# Side-chain replacements in a nanobody against fimbrial protein HifB

The target was fimbrial protein HifB from Haemophilus influenzae.

Target sequence: MLDIPPKPDAAFLAKHGSFMQIAIRSRLKLFYRPAKLSLDPFDAMKKVVFKATPKGVLVDNQTPYYMNYIGLLHQNKPAKNVKMVAPFSQAVFEAKGVRSGDKLKWVLVNDYGADQEGDAIAQ

Starting nanobody, numbered sequentially along the chain: QVQLQESGGGLVQAGGSLRLSCTASGRTFIIRTMGWFRQAPGKDREFVAAIRISDGGTDNAGSVKGRFTISRDNAKNTVYLQMNSLKPEDTAVYYCAASLLKRAIKEDEYQYWGQGTQVTVSS

This is the structural model for those sequences.
């Protein structure tokens, strides 16, 4: 017995655009306009948190997307051990002297193979 | 990380030509821009030319415009600097550099540097 609970959120209103839910795999499929685009990949990149630690930067990806980082710069110097950070996962990129409040620049390759660059403030 | 090796420097008469090569090794897939800088004795290191890996777009310093051409061979992870109409003022140590950024023309935008190759232009 599988039951897909309805979403009570007003974002379910079908008249505001098409969307689908990707996170549910079910043998019984109710037609159900999911909020699967409730977090756009570009917006998700901005929600990743970068925390200063003694060993460098803790990159905390609390999004449903893989973050394929290829670089992280502090004072224009590249961090070491930069790697992809899985959904809802964390990694430490090694860098010396990172303090809370410091500006960081990140570089990643998105799911379409395109480079994205952005800034962050180390927390 | 990334290692860079220059070659092709040497002594050449004014008006002559020389071609420098720079081969990248290591994590070359992260490189987005490669460039050349030069440093004459007693002077600051200055930008010469850069090429973007993705689209082959180039930037050239005004002092070498029309005389120097940067090019690349992505299959060999190599960039070239063709230097024509050389002048004694072009005498310098030439450095290859690589950047994680899609466009880089300032020294501090480059994270990886070669050891340099001497170019001497005699009058």
């Amino acid at each position: 017995m599988l039951d897909i609970p309805p979403k009570p959120d007003a974002a379910f209103l079908a008249k505001h655009g098409s969307f689908m839910q990707i996170a549910i795999r079910s043998r019984l499929k109710l037609f159900y306009r999911p909020a699967k685009l409730s977090l756009d990949p570009f917006d998700a990149m901005k929600k990743v948190v970068f925390k200063a630690t003694p060993k460098g930067v803790l990159v905390d990806n609390q999004t449903p997307y893989y973050m394929n980082y290829i670089g992280l710069l502090h004072q224009n110097k590249p961090a070491k051990n930069v790697k992809m950070v899985a959904p809802f996962s964390q990694a430490v990129f090694e860098a010396k002297g990172v303090r809370s409040g410091d500006k960081l620049k990140w570089v990643l390759v998105n799911d379409y193979g395109a480079d994205q660059e952005g800034d962050a403030i180390a927390q | 990380q990334v290692q860079l090796q220059e070659s092709g420097g040497g002594l050449v008469q004014a008006g002559g030509s020389l071609r420098l090569s720079c081969t990248a090794s290591g994590r070359t897939f992260i490189i987005r821009t490669m460039g050349w800088f030069r440093q004459a004795p007693g002077k600051d290191r200055e930008f010469v030319a850069a090429i973007r890996i993705s689209d082959g777009g180039t930037d050239n310093a005004g002092s070498v415009k029309g005389r120097f051409t940067i090019s690349r061979d992505n299959a060999k992870n190599t960039v070239y600097l063709q230097m024509n109409s050389l002048k004694p003022e072009d005498t310098a140590v030439y450095y290859c550099a690589a950047s994680l950024l899609k466009r880089a023309i300032k020294e501090d935008e480059y994270q990886y540097w070669g050891q340099g190759t001497q170019v001497t232009v005699s009058s």

All structures and outcomes described here were computed, and none was confirmed by experiment.

## Step 1: Leu101 to Pro

My read of the prediction for Leu101 to Pro was probably no real difference in affinity. This CDR3 leucine only grazed target Leu73, Lys105, Val107 and Glu117, and proline grazed Glu117 alone. Binder Lys102 lost its backbone hydrogen bond to target Glu117, while binder Tyr110 and Gln111 gained hydrogen bonds to target Asn76, perhaps in compensation. The starting nanobody remained the parent sequence.

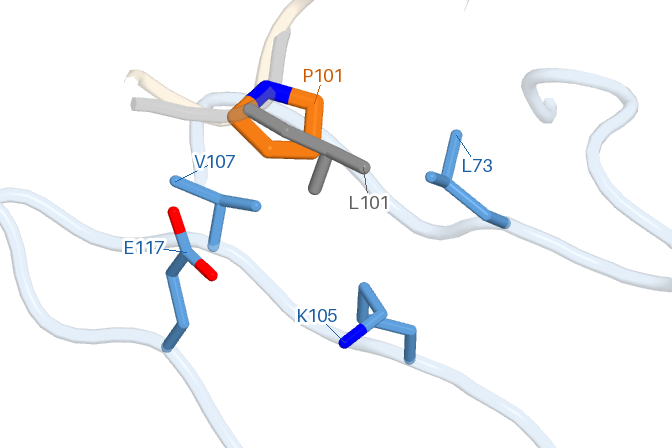
Leu101 to Pro, with the old side chain gray, the new one orange, and target Leu73, Lys105, Val107 and Glu117 blue. Each close-up shows one of several predicted models, with close polar atoms joined by dashes; some don't hold up in repeat predictions, and the text doesn't count them.

## Step 2: Ile30 to Thr

For Ile30 to Thr, predicted affinity went up. Isoleucine in CDR1 had rested against target Ile70, which the smaller, polar threonine hardly reached, so the local contact did not explain the gain. The benefit may have come through CDR3, where Leu101 settled against target Lys105, and Gln111 and the Tyr110 backbone hydrogen-bonded to target Asn76. Thr30 was carried forward.

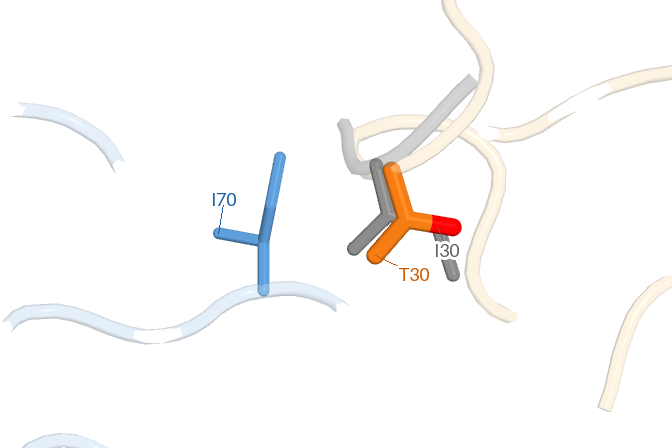
Ile30 to Thr beside target Ile70.

## Step 3: Arg27 to Leu and Gln111 to Ile

This variant showed a large loss in computed affinity. In the parent sequence, CDR1 Arg27 brushed target Ile70 and Val82, while CDR3 Gln111 lay against target Leu73, Asn76 and Pro78 and hydrogen-bonded to Asn76. An isoleucine side chain cannot make that bond, but the complex could not be modelled reliably, and either replacement might have been responsible. Neither was kept.

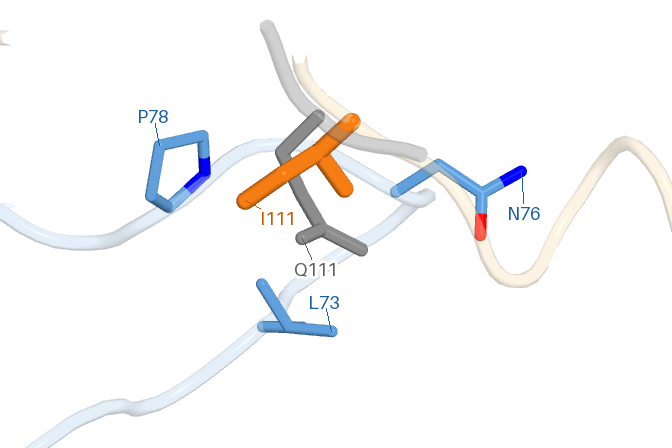
Gln111 to Ile with target Leu73, Asn76 and Pro78.

## Step 4: Lys102 to Arg, Asp108 to Ser and Tyr110 to Phe

With these CDR3 replacements, the binder was expected to bind more tightly. Arg102 retained lysine's packing against target Asp115 and its backbone hydrogen bond to Glu117, though it no longer packed against Glu117. Ser108 and Phe110 preserved their predecessors' backbone bonds to target Asn76. Such similar contacts left the gain unexplained, and all three entered the parent sequence together.

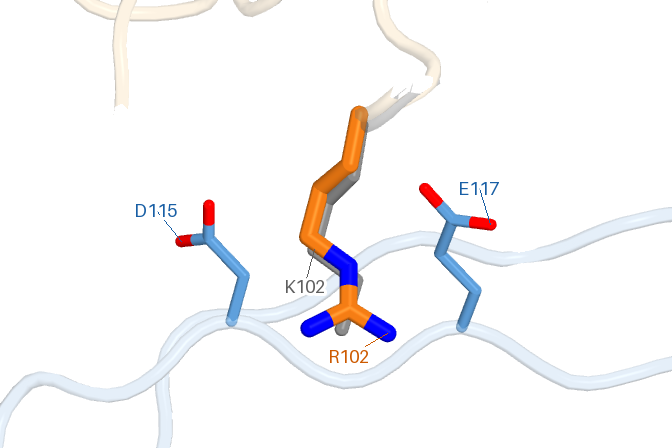
Lys102 to Arg with target Asp115 and Glu117.

## Step 5: Leu101 to Arg

I read Leu101 to Arg as a large predicted loss in affinity. Leucine had by now been nestled against target Leu73, Lys105 and Glu117, whereas arginine gave no dependable binding geometry. A long, positive side chain may have fitted poorly beside the target's leucine and lysine, despite the nearby glutamate. Leu101 stayed.

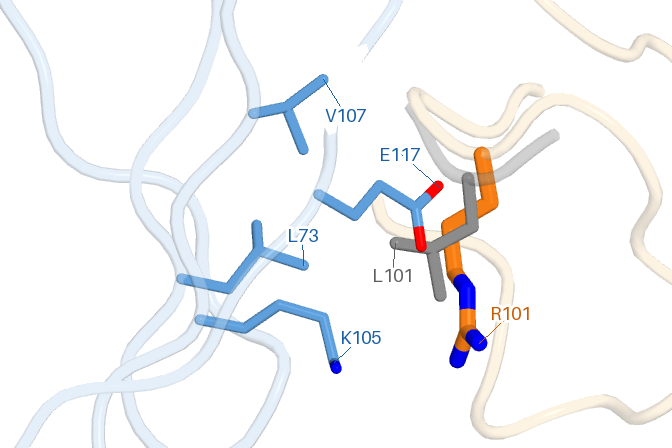
Leu101 to Arg among target Leu73, Lys105, Val107 and Glu117.

## Step 6: Thr30 to Pro

Thr30 to Pro sent predicted affinity sharply down. Threonine packed against target Ile70 in the current parent sequence; proline only skimmed it, and binder Phe29 packed there instead. Binder Gln1 and Arg27 lost their hydrogen bonds to the target backbone at Ala79 and Val82, respectively. Proline's constrained backbone plausibly reshaped CDR1, and the replacement was dropped.

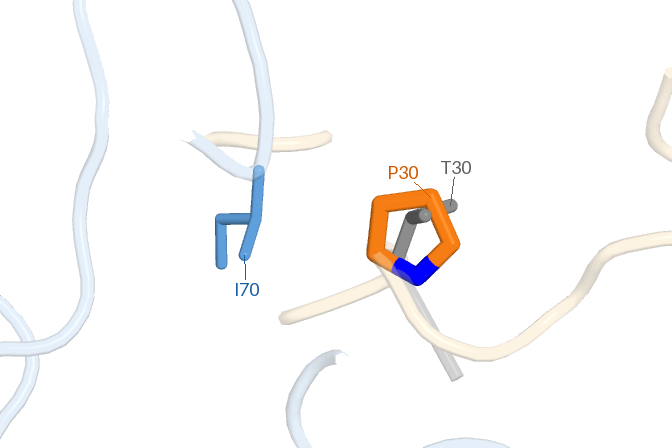
Thr30 to Pro near target Ile70, with the old binder superimposed on the new pose.

## Step 7: Leu100 to Phe, Leu101 to Ile and Ser108 to Glu

Modelled against the target, this CDR3 variant lost a great deal of affinity. Phe100 pressed against target Gly71, Leu73 and Val107, which leucine had only brushed. However, Ile101 gave up leucine's packing, and Glu108 lost the backbone bond to target Asn76. The hydrogen bonds from binder Gln1, Arg102 and Phe110 also disappeared. Closer packing at one spot apparently could not offset a loop that sat less well overall, and the parent sequence stood.

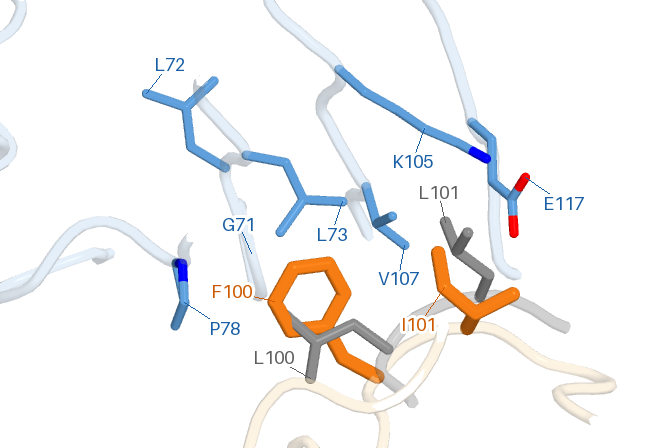
Leu100 to Phe and Leu101 to Ile, with target residues including Gly71, Leu73, Lys105, Val107 and Glu117.

## Step 8: Thr30 to Val, Arg102 to Lys and Phe110 to Trp

With these replacements, the binder was expected to bind less tightly. Val30 packed against target Ile70 as threonine had. Lys102 kept the backbone bond to target Glu117 but lost the packing against Asp115, Trp110 lost the backbone bond to target Asn76, and binder Gln1 lost its bond to target Ala79. The bulky indole may have displaced the CDR3 backbone, though its effect was not isolated. None was retained.

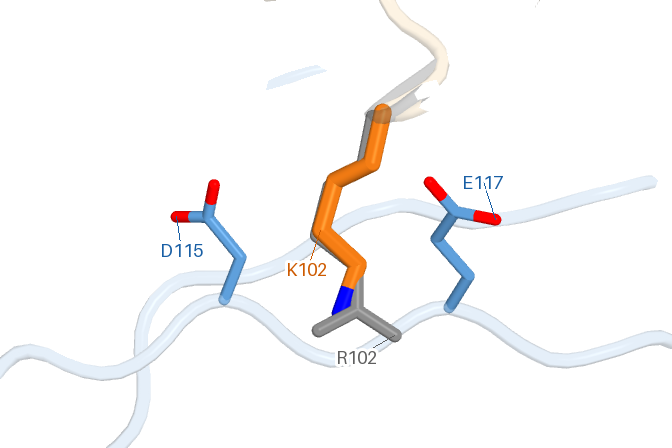
Arg102 to Lys with target Asp115 and Glu117.

## Step 9: Tyr112 to Glu

My read on Tyr112 to Glu was a loss in predicted affinity. The CDR3 tyrosine had lain against target Pro78, a favorable pairing of rings that glutamate, scarcely in contact, presumably could not reproduce. Binder Arg27 also lost its bond to target Val82. Although binder Leu100 gained packing against target Gly71 and Leu73, that did not compensate, and Tyr112 stayed.

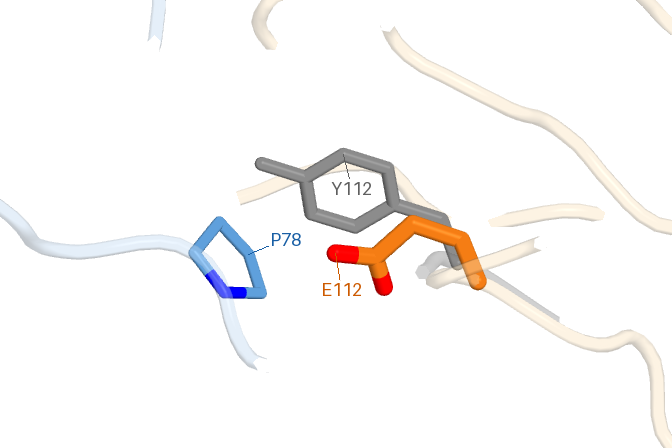
Tyr112 to Glu beside target Pro78.

## Step 10: Arg32 to Lys and Tyr112 to Ser

Computed affinity went down for this pair. Lys32 in CDR1 preserved arginine's packing and salt bridge with target Asp115, but Ser112 let go of target Pro78. Binder Phe29 and Leu100 gained packing, while binder Arg27 again lost its bond to target Val82. The resemblance to step 9 suggested the missing aromatic ring mattered, without clearing lysine. Both replacements were discarded.

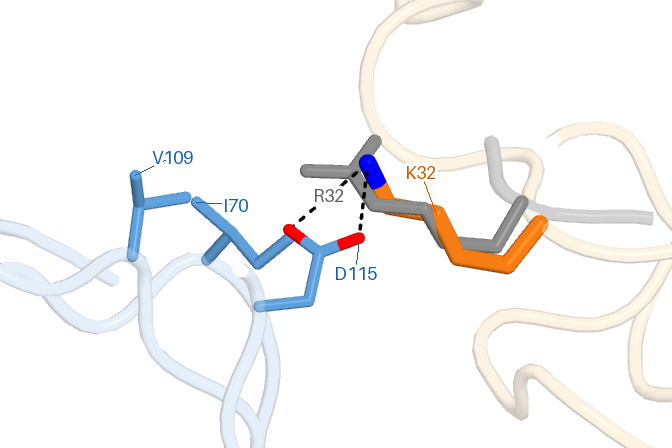
Arg32 to Lys with target Ile70, Val109 and Asp115.

## Step 11: Glu109 to Asn, Phe110 to Asn and Gln111 to Met

This CDR3 variant came out with a large loss in modelled affinity. Position 109 stayed at the fringe of target Asn76, while Asn110 lost the backbone bond to it. Met111 still packed against target Leu73 and Pro78 but lacked glutamine's amide for bonding to Asn76. Binder Arg102 lost its hold on target Asp115 and Glu117, and binder Arg103 formed a salt bridge with Glu117, close to the like charge of target Lys105. That rearrangement seemed a poor exchange and the variant was dropped.

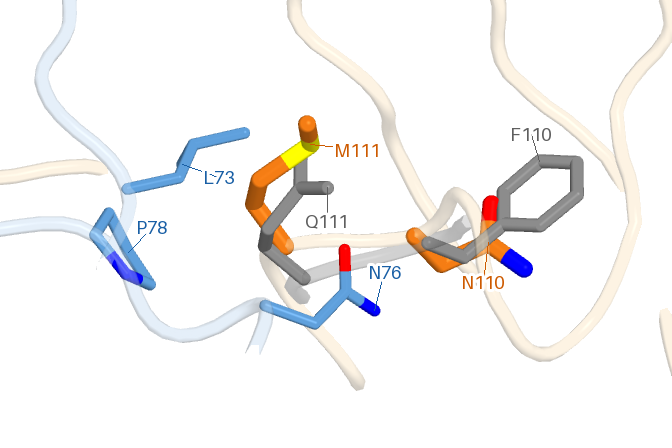
Gln111 to Met and Phe110 to Asn with target Leu73, Asn76 and Pro78.

## Step 12: Arg32 to Tyr, Leu100 to Ile and Ser108 to Glu

With this combination, the binder was expected to bind far less tightly. Previously Arg32 had paired with target Asp115, Leu100 had made only glancing contacts, and the Ser108 backbone had bonded to target Asn76. The variant could not be placed with confidence. Tyrosine's inability to form the salt bridge was one plausible cause, but the replacements could not be judged separately. The parent sequence was unchanged.

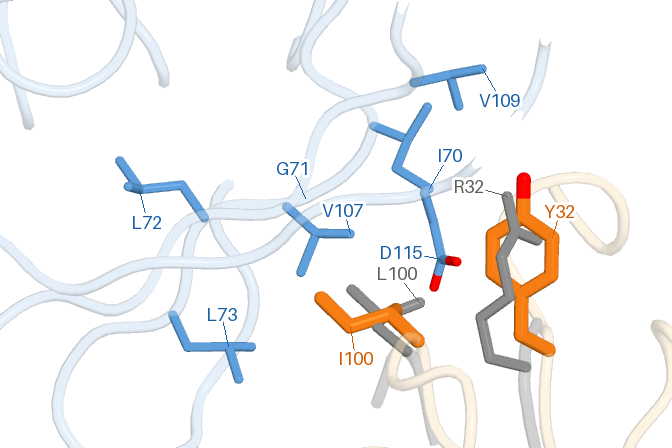
Leu100 to Ile and Arg32 to Tyr, with target residues including Gly71, Leu73, Val107 and Asp115.

## Step 13: Thr30 to Phe, Arg102 to Lys and Gln111 to Trp

I read this prediction as a large loss in affinity. The original residues had engaged target Ile70, the Asp115 and Glu117 pair, and the surface around Asn76, respectively, and no trustworthy complex emerged for their replacements. Large aromatics may have crowded the interface, and tryptophan also removed the glutamine amide. None was carried forward.

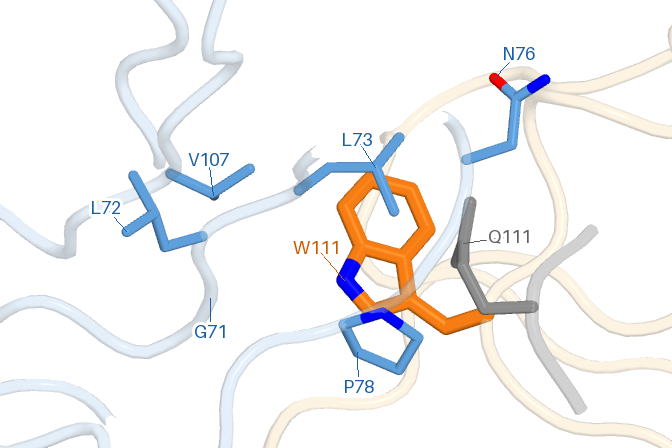
Gln111 to Trp, with target residues including Leu73, Asn76 and Pro78.

## Step 14: Arg32 to Gln

Predicted affinity fell steeply with Arg32 to Gln. Neutral glutamine still packed against target Asp115 but lost the salt bridge. The nanobody shifted, bringing its Phe29 onto target Ile70 and its Ile31 and Met34 onto target Phe19. This single replacement suggested that the charge pair helped hold the binder in register, and Arg32 stayed.

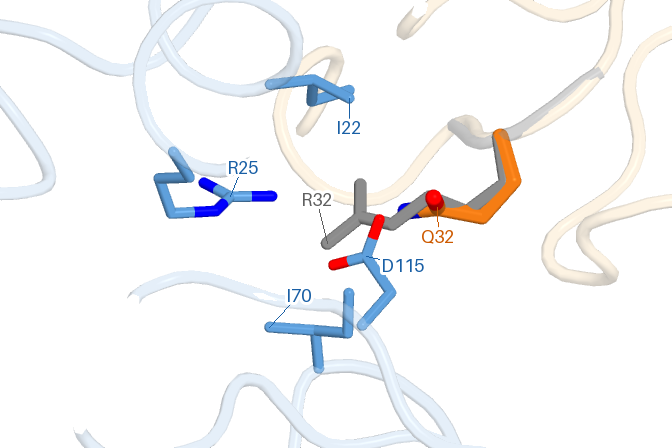
Arg32 to Gln with target Ile22, Arg25, Ile70 and Asp115, the old binder superimposed on the new pose.

## Step 15: Ile53 to Arg and Leu100 to Ile

This variant showed a gain in computed affinity. Position 53 in CDR2 made no consistent target contact as either residue. Ile100 packed against target Gly71, Leu73 and Val107, where leucine had been loose, so its beta-branched shape may have suited this nonpolar strand surface. Ile100 was never tried alone, however, and an indirect contribution from Arg53 remained possible. Both were kept.

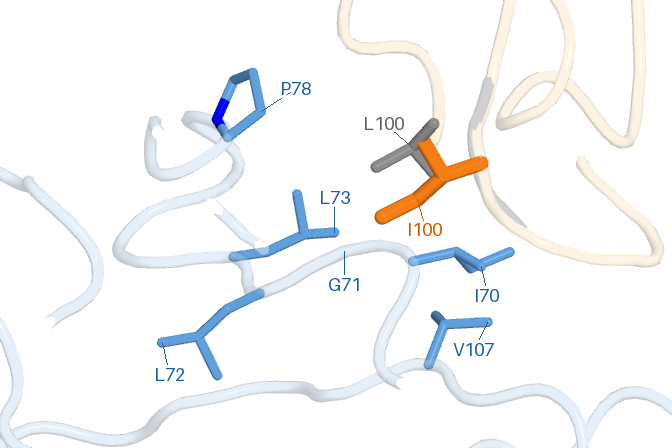
Leu100 to Ile, with target residues including Gly71, Leu73 and Val107.

## The resulting design and what the predictions favored

The best design came from step 15 and was predicted to bind far better than the starting nanobody. It carried Ile30 to Thr, Ile53 to Arg, Leu100 to Ile, Lys102 to Arg, Asp108 to Ser and Tyr110 to Phe.

Final sequence: QVQLQESGGGLVQAGGSLRLSCTASGRTFTIRTMGWFRQAPGKDREFVAAIRRSDGGTDNAGSVKGRFTISRDNAKNTVYLQMNSLKPEDTAVYYCAASILRRAIKESEFQYWGQGTQVTVSS

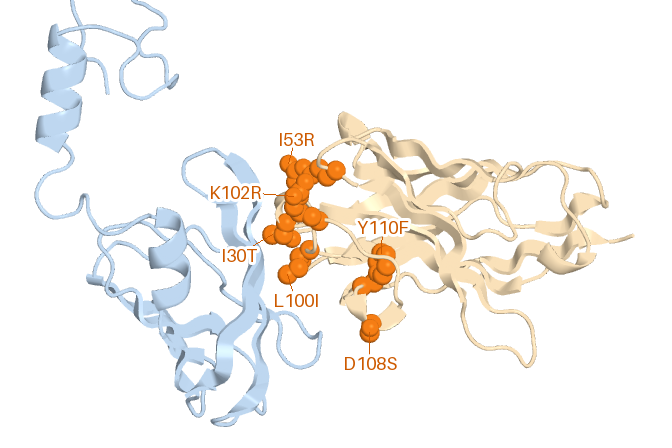
The whole final complex, with the target pale blue, the binder pale orange and side chains that differ from the start as orange spheres.

Along the target's strands, the predictions favored a positive side chain at binder position 32 to pair with target Asp115, and threonine at 30 beside target Ile70. They favored moderately sized aliphatic residues in CDR3, with Ile100 over target Gly71, Leu73 and Val107 and Leu101 against target Lys105 and Glu117. Binder Arg102 packed against target Asp115 and bonded to Glu117 through the backbone, although its advantage over lysine was never isolated.

Along the target's loop, they favored the Gln111 amide and the backbones of Ser108 and Phe110 bonding to target Asn76, an aromatic ring at 112 against target Pro78, and bonds from binder Gln1 and Arg27 to the target backbone.

They disfavored a neutral residue at binder position 32, proline at 30, arginine at 101 and glutamate at 112. Every variant replacing Gln111 or introducing Glu108 also fared far worse, though always alongside other replacements. Extra hydrophobic packing did not rescue predicted affinity in variants that gave up the salt bridge or existing hydrogen bonds without forming new ones.